# Side-chain replacements in a helical minibinder against Bathycoccaceae profilin

This site on profilin from Bathycoccaceae poses a problem of mixed chemistry. Aliphatic and aromatic side chains on its strands and an adjoining helix lie among charged residues and exposed backbone groups, so a binder must cover nonpolar surface while compensating the polar groups it takes out of water.

Target sequence: MSGWDAMIESLSVIAVPDGDAAALSACCIADHAGNVWGQSAQFPGFNADEARALMALFADPIERASEGITIGGSRYVFLNGGDDYGVVRGKRGAQHGVVIKKTKTAFVIGIHGDNLETRQVSAHVEQFGDYLASQGM

Starting binder, 81 residues: DRKRVEHIKRLVEHLVDNPDIEVTVDEFKEIAEENLEYLEQDFADFTAEDSRKMRRYLRRLLREFKRKMRERERRRRRRRR

Every statement about binding is a prediction drawn from a modeled interface, so structures and outcomes alike are computed, not measured. Each step makes one or more replacements in the binder and is compared with the baseline, the best design up to that point.

## 1. p.Asn35Gln

With p.Asn35Gln in helix 2, the binder is predicted to bind far more weakly. Asn35 hydrogen-bonds to target Asn80 and the backbone of target Leu79, whereas the variant cannot be placed reliably. Glutamine keeps the amide but adds a methylene, which probably carries it past these partners. Asn35 stays.

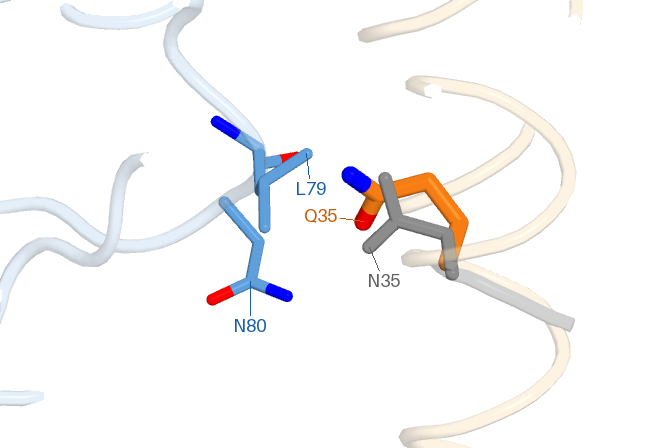
The p.Asn35Gln variant laid onto the baseline pose, with the old side chain gray, the new one orange, and target Leu79 and Asn80 blue. The close-ups each come from a single predicted structure, whose polar contacts are dashed; only those that persist from model to model count as bonds in the text.

## 2. p.Ile31Val

The helix 2 replacement p.Ile31Val leaves computed binding about the same. Ile31 rests against target Val77, while the shorter valine only grazes target Val77, Phe78 and Leu79. The missing methyl group apparently contributes little, and the baseline keeps isoleucine.

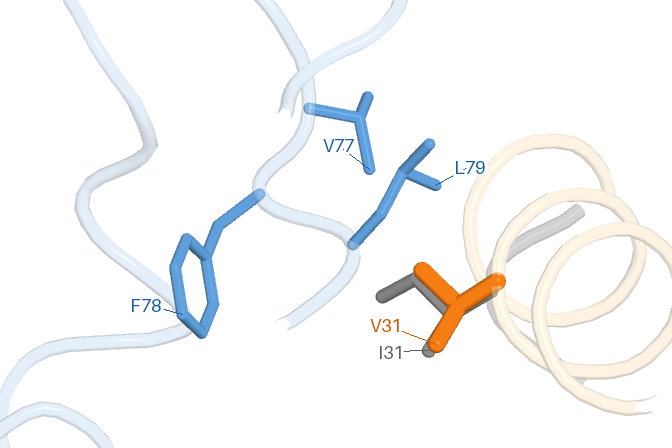
The p.Ile31Val replacement beside target Val77, Phe78 and Leu79.

## 3. p.Glu30Ala

Predicted affinity is essentially unchanged by p.Glu30Ala in helix 2. Glu30 only skims target Leu79, Lys91 and Gly93, whereas alanine meets target Ala94. Binder Val23 gains contact with target Val77, and binder Glu27 touches target Gly93 and hydrogen-bonds to its backbone. Meanwhile, binder His7 loses target Gly81 and Tyr85, and binder His14 stops packing against target Ile62. These shifts may cancel, and the replacement is not kept.

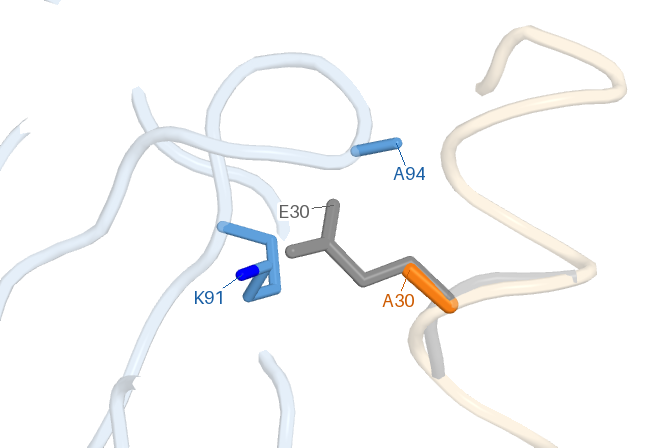
The p.Glu30Ala replacement near target Lys91 and Ala94, with the old binder laid onto the new pose.

## 4. p.Glu22Gln

After p.Glu22Gln, in the loop between helices 1 and 2, computed binding goes up. Both residues make only marginal contact with target Ser66 and Arg75, so the contacts do not explain the gain. One possibility is that a neutral amide is easier than a carboxylate to partly desolvate at the interface edge. Gln22 enters the baseline.

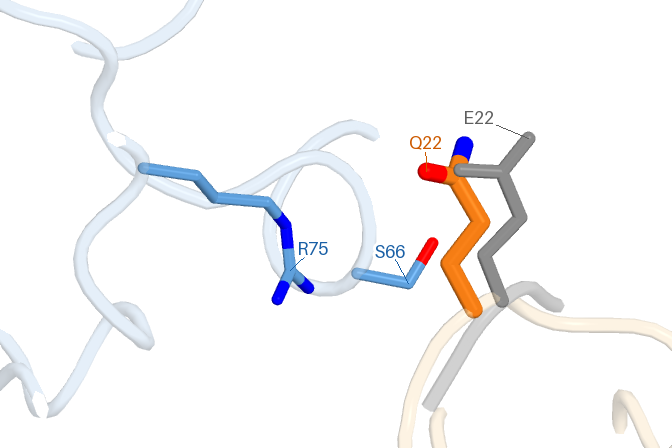
The p.Glu22Gln replacement with target Ser66 and Arg75.

## 5. p.Arg10Val + p.Leu15His + p.Glu27Gln

Combining p.Arg10Val + p.Leu15His + p.Glu27Gln decreases predicted affinity sharply. In the baseline, Arg10 and Leu15 of helix 1 lie against target Ile62 and Ser66, respectively, while Glu27 of helix 2 forms a salt bridge with target Arg75 and touches target Val77. The variant has no dependable bound arrangement. Shorter reach at position 10, added polarity at 15 and lost charge at 27 could each contribute, and all are discarded.

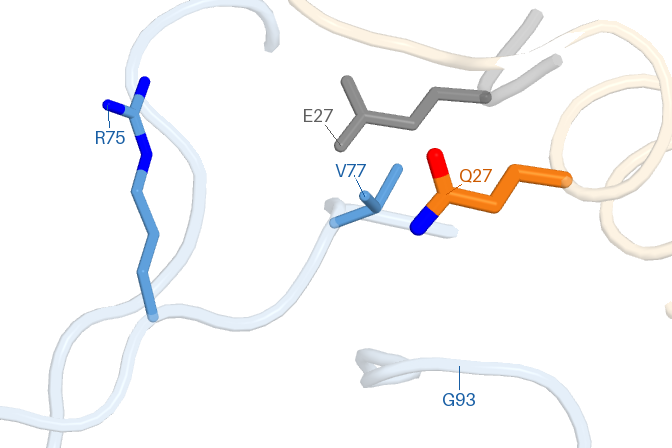
The p.Glu27Gln replacement with target Arg75, Val77 and Gly93.

## 6. p.Leu11Tyr + p.Leu15Ser + p.Glu34Pro

The variant p.Leu11Tyr + p.Leu15Ser + p.Glu34Pro is predicted to bind much more weakly. Binder Leu11 and Leu15 originally contact target Phe78 and Ser66, respectively, and binder Glu34 lies against target Leu79 while pairing with target Lys91. The variant's position on the target is uncertain. Tyrosine may crowd a space suited to leucine, serine offers less nonpolar surface, and proline may distort helix 2, but these effects cannot be separated. The baseline stands.

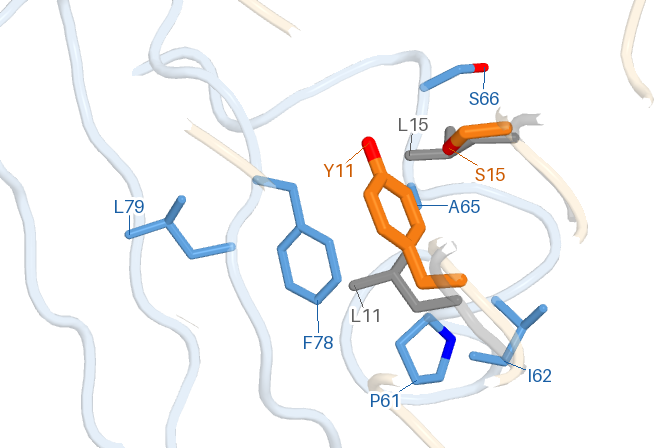
The p.Leu11Tyr + p.Leu15Ser replacements laid onto the baseline pose, near target Ile62, Ser66 and Phe78.

## 7. p.Arg10Val + p.His14Trp + p.Ile31Met

With p.Arg10Val + p.His14Trp + p.Ile31Met, computed binding goes down steeply. His14 of helix 1 sits against target Ile62 and Glu63 and hydrogen-bonds to the Ile62 backbone; binder Arg10 also touches Ile62, and binder Ile31 meets target Val77. No trustworthy complex emerges, and nothing is carried forward. The indole may be too bulky for position 14. Val10 recurs from step 5, which makes it suspect without isolating its effect.

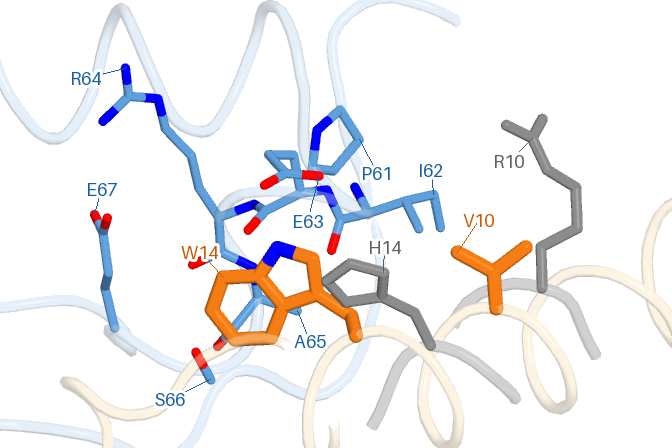
The p.Arg10Val + p.His14Trp replacements laid onto the baseline pose, beside target Pro61 through Glu67.

## 8. p.Glu30Ile

The p.Glu30Ile variant is predicted to bind more tightly. In the current baseline, Glu30 forms a salt bridge with target Lys91. Isoleucine instead packs against target Lys91 and Gly93, and binder Glu34 also trades its salt bridge with Lys91 for packing. Since alanine made little difference in step 3, the benefit plausibly comes from a larger nonpolar group meeting the lysine's methylenes, more than from charge removal alone. Ile30 is retained.

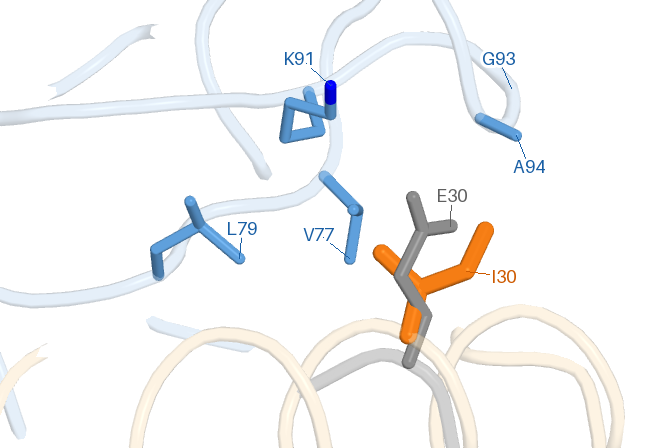
The p.Glu30Ile replacement among target Val77, Leu79, Lys91, Gly93 and Ala94.

## 9. p.Gln22Lys

Introducing p.Gln22Lys in the loop leaves predicted affinity about level. Glutamine brushes target Ser66, Glu67 and Arg75, whereas lysine settles against Ser66 and hydrogen-bonds to Arg75 through its own backbone. That bond needs no lysine side chain, and the closer contact brings no evident benefit. Gln22 remains.

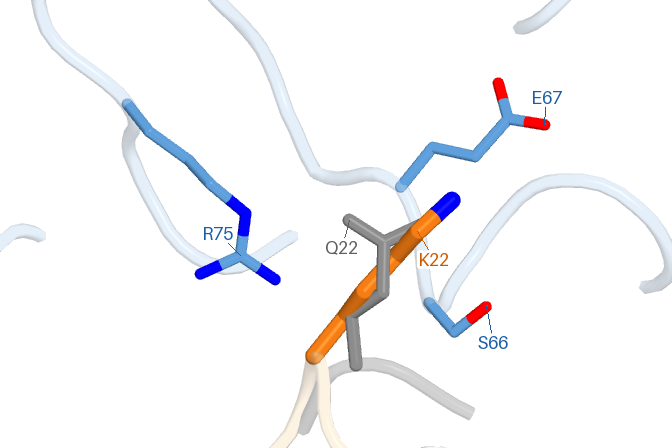
The p.Gln22Lys replacement with target Ser66, Glu67 and Arg75.

## 10. p.Lys3Arg

Computed binding holds steady with p.Lys3Arg, at the start of helix 1. Lysine lies at the fringe of target Asp84 and Tyr85, and arginine only grazes Tyr85. Exchanging one cation for another seems to matter little here, and the baseline keeps Lys3.

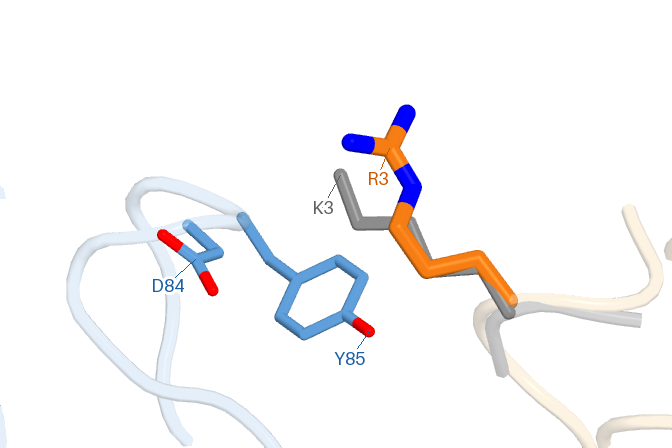
The p.Lys3Arg replacement near target Asp84 and Tyr85.

## 11. p.His7Phe

With p.His7Phe in helix 1, the binder is predicted to bind about as tightly as before. Histidine contacts target Asn80 and Tyr85 and hydrogen-bonds to the backbone of target Gly81. Phenylalanine gives up that bond but extends the packing to target Pro61, Ile62 and Phe78, and binder Leu11 now reaches Ile62 too. The wider nonpolar contact may just repay the lost bond. The replacement is not adopted in this step.

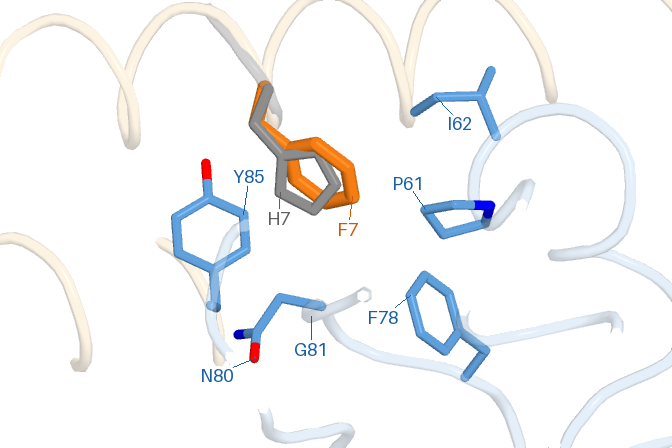
The p.His7Phe replacement among target Pro61, Ile62, Phe78, Asn80, Gly81 and Tyr85.

## 12. p.Arg4Glu + p.His7Phe + p.Glu37Lys

For p.Arg4Glu + p.His7Phe + p.Glu37Lys, predicted affinity increases. Binder Phe7 and Leu11 repeat the contacts of step 11. Glu4 in helix 1 lies against target Tyr85, as arginine did, and position 37 in helix 2 has no persistent target contact before or after. Because Phe7 alone is neutral, the gain seems to need at least one of the charge reversals, perhaps acting through longer-range electrostatics or helix stability; the contacts do not settle this. All three replacements join the baseline.

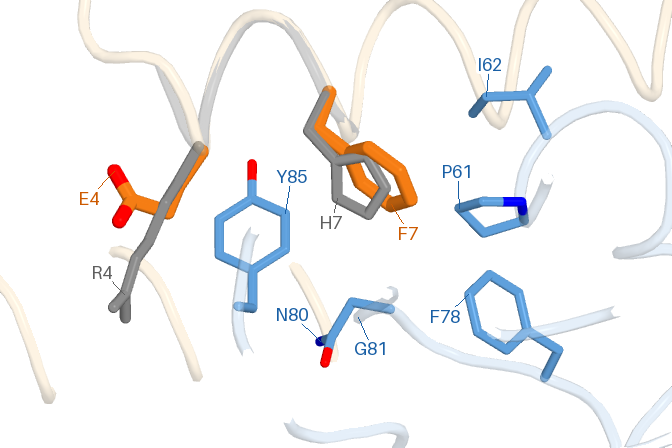
The p.Arg4Glu + p.His7Phe replacements with target Pro61, Ile62, Phe78, Asn80, Gly81 and Tyr85.

## 13. p.Lys3Arg

On this baseline, p.Lys3Arg makes no appreciable difference to computed binding. Lys3 now rests on target Tyr85 and hydrogen-bonds to it through the binder backbone. Arginine preserves only the packing, which suggests that the bond adds little. Lys3 stays.

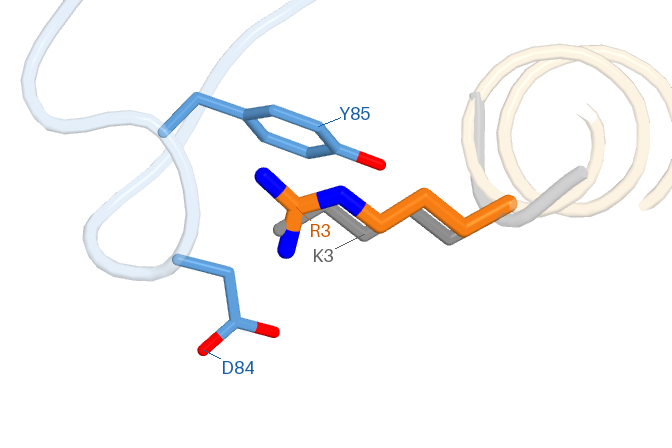
The p.Lys3Arg replacement beside target Asp84 and Tyr85.

## 14. p.Gln22Lys

Repeating p.Gln22Lys leaves predicted affinity much as it was. Here glutamine has the packing against target Ser66 and the backbone hydrogen bond to target Arg75, while lysine scarcely reaches either. This reversal of step 9 suggests a loop that shifts at little cost. Gln22 is kept.

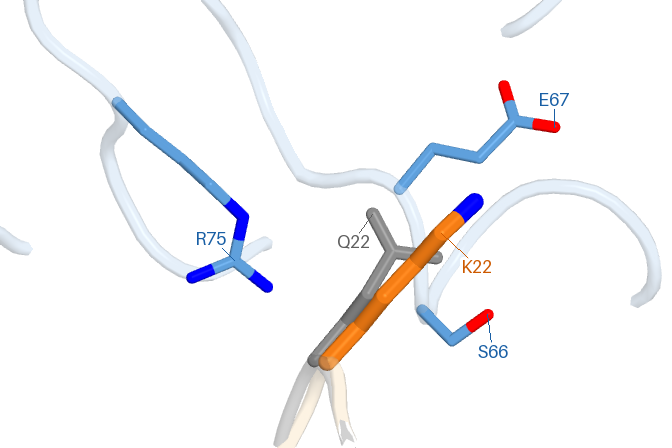
The p.Gln22Lys replacement near target Ser66, Glu67 and Arg75.

## 15. p.Arg2Glu + p.Gln22Lys + p.Gln41Asn

The combination p.Arg2Glu + p.Gln22Lys + p.Gln41Asn is predicted to bind comparably to the baseline. Position 2, ahead of helix 1, has no lasting target contact in either form. Lys22 preserves the contacts with target Ser66 and Arg75, and Asn41 in helix 2 touches target Arg119 as glutamine does. Binder Lys3 loses its backbone bond to target Tyr85. The baseline is unchanged.

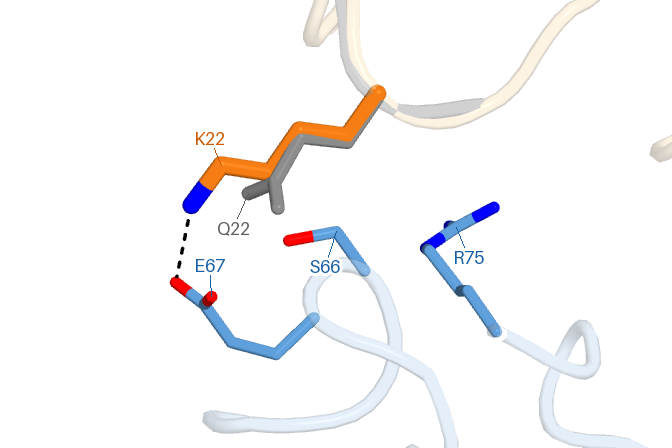
The p.Gln22Lys replacement beside target Ser66, Glu67 and Arg75.

## 16. p.Gln41Asn

Alone, p.Gln41Asn leaves computed binding essentially unaltered. Either amide lies against target Arg119, so side-chain length appears less critical here than at binder position 35. Gln41 remains.

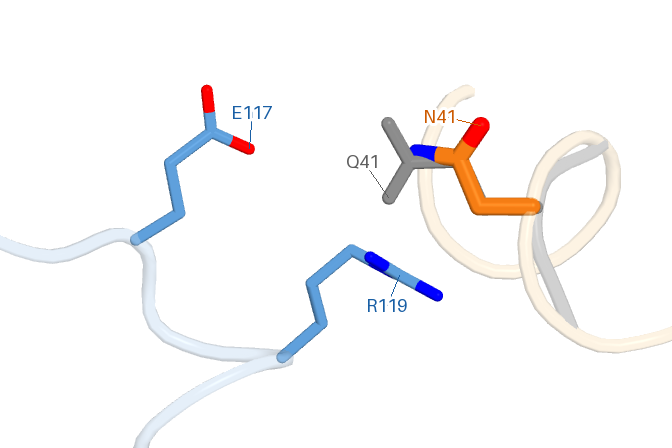
The p.Gln41Asn replacement with target Glu117 and Arg119.

## The resulting design and the target's preferences

The best design overall carries p.Arg4Glu + p.His7Phe + p.Glu22Gln + p.Glu30Ile + p.Glu37Lys. It is predicted to bind far more tightly than the starting binder, and its interface is modeled with confidence.

Final sequence: DRKEVEFIKRLVEHLVDNPDIQVTVDEFKIIAEENLKYLEQDFADFTAEDSRKMRRYLRRLLREFKRKMRERERRRRRRRR

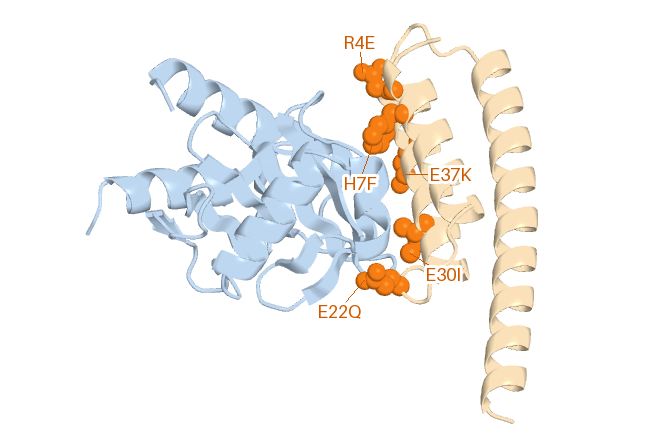
The final complex, with the target pale blue, the binder pale orange, and side chains that differ from the start as orange spheres.

The predictions favor nonpolar packing framed by well-placed polar groups. On binder helix 1, Phe7 and Leu11 cover target Ile62 and Phe78, flanked by Arg10, His14 and Leu15 along the target helix. Phenylalanine is favored over histidine only in the company of Glu4 and Lys37. On helix 2, Ile30 supplies a sizeable nonpolar group against target Lys91 and Gly93, Ile31 covers target Val77, and the short amide of Asn35 bonds to target Leu79 and Asn80. The binder's acidic Glu27 and Asp42 pair with target Arg75 and Arg119, respectively.

Binder position 22 does better with glutamine than glutamate and accepts lysine equally, while positions 3, 31 and 41 tolerate conservative exchanges. The predictions argue against lengthening Asn35. Less specifically, because these changes occur only in combination, they caution against valine at 10, bulky aromatics at 11 or 14, polar residues at 15, loss of charge at 27, methionine at 31 and proline at 34.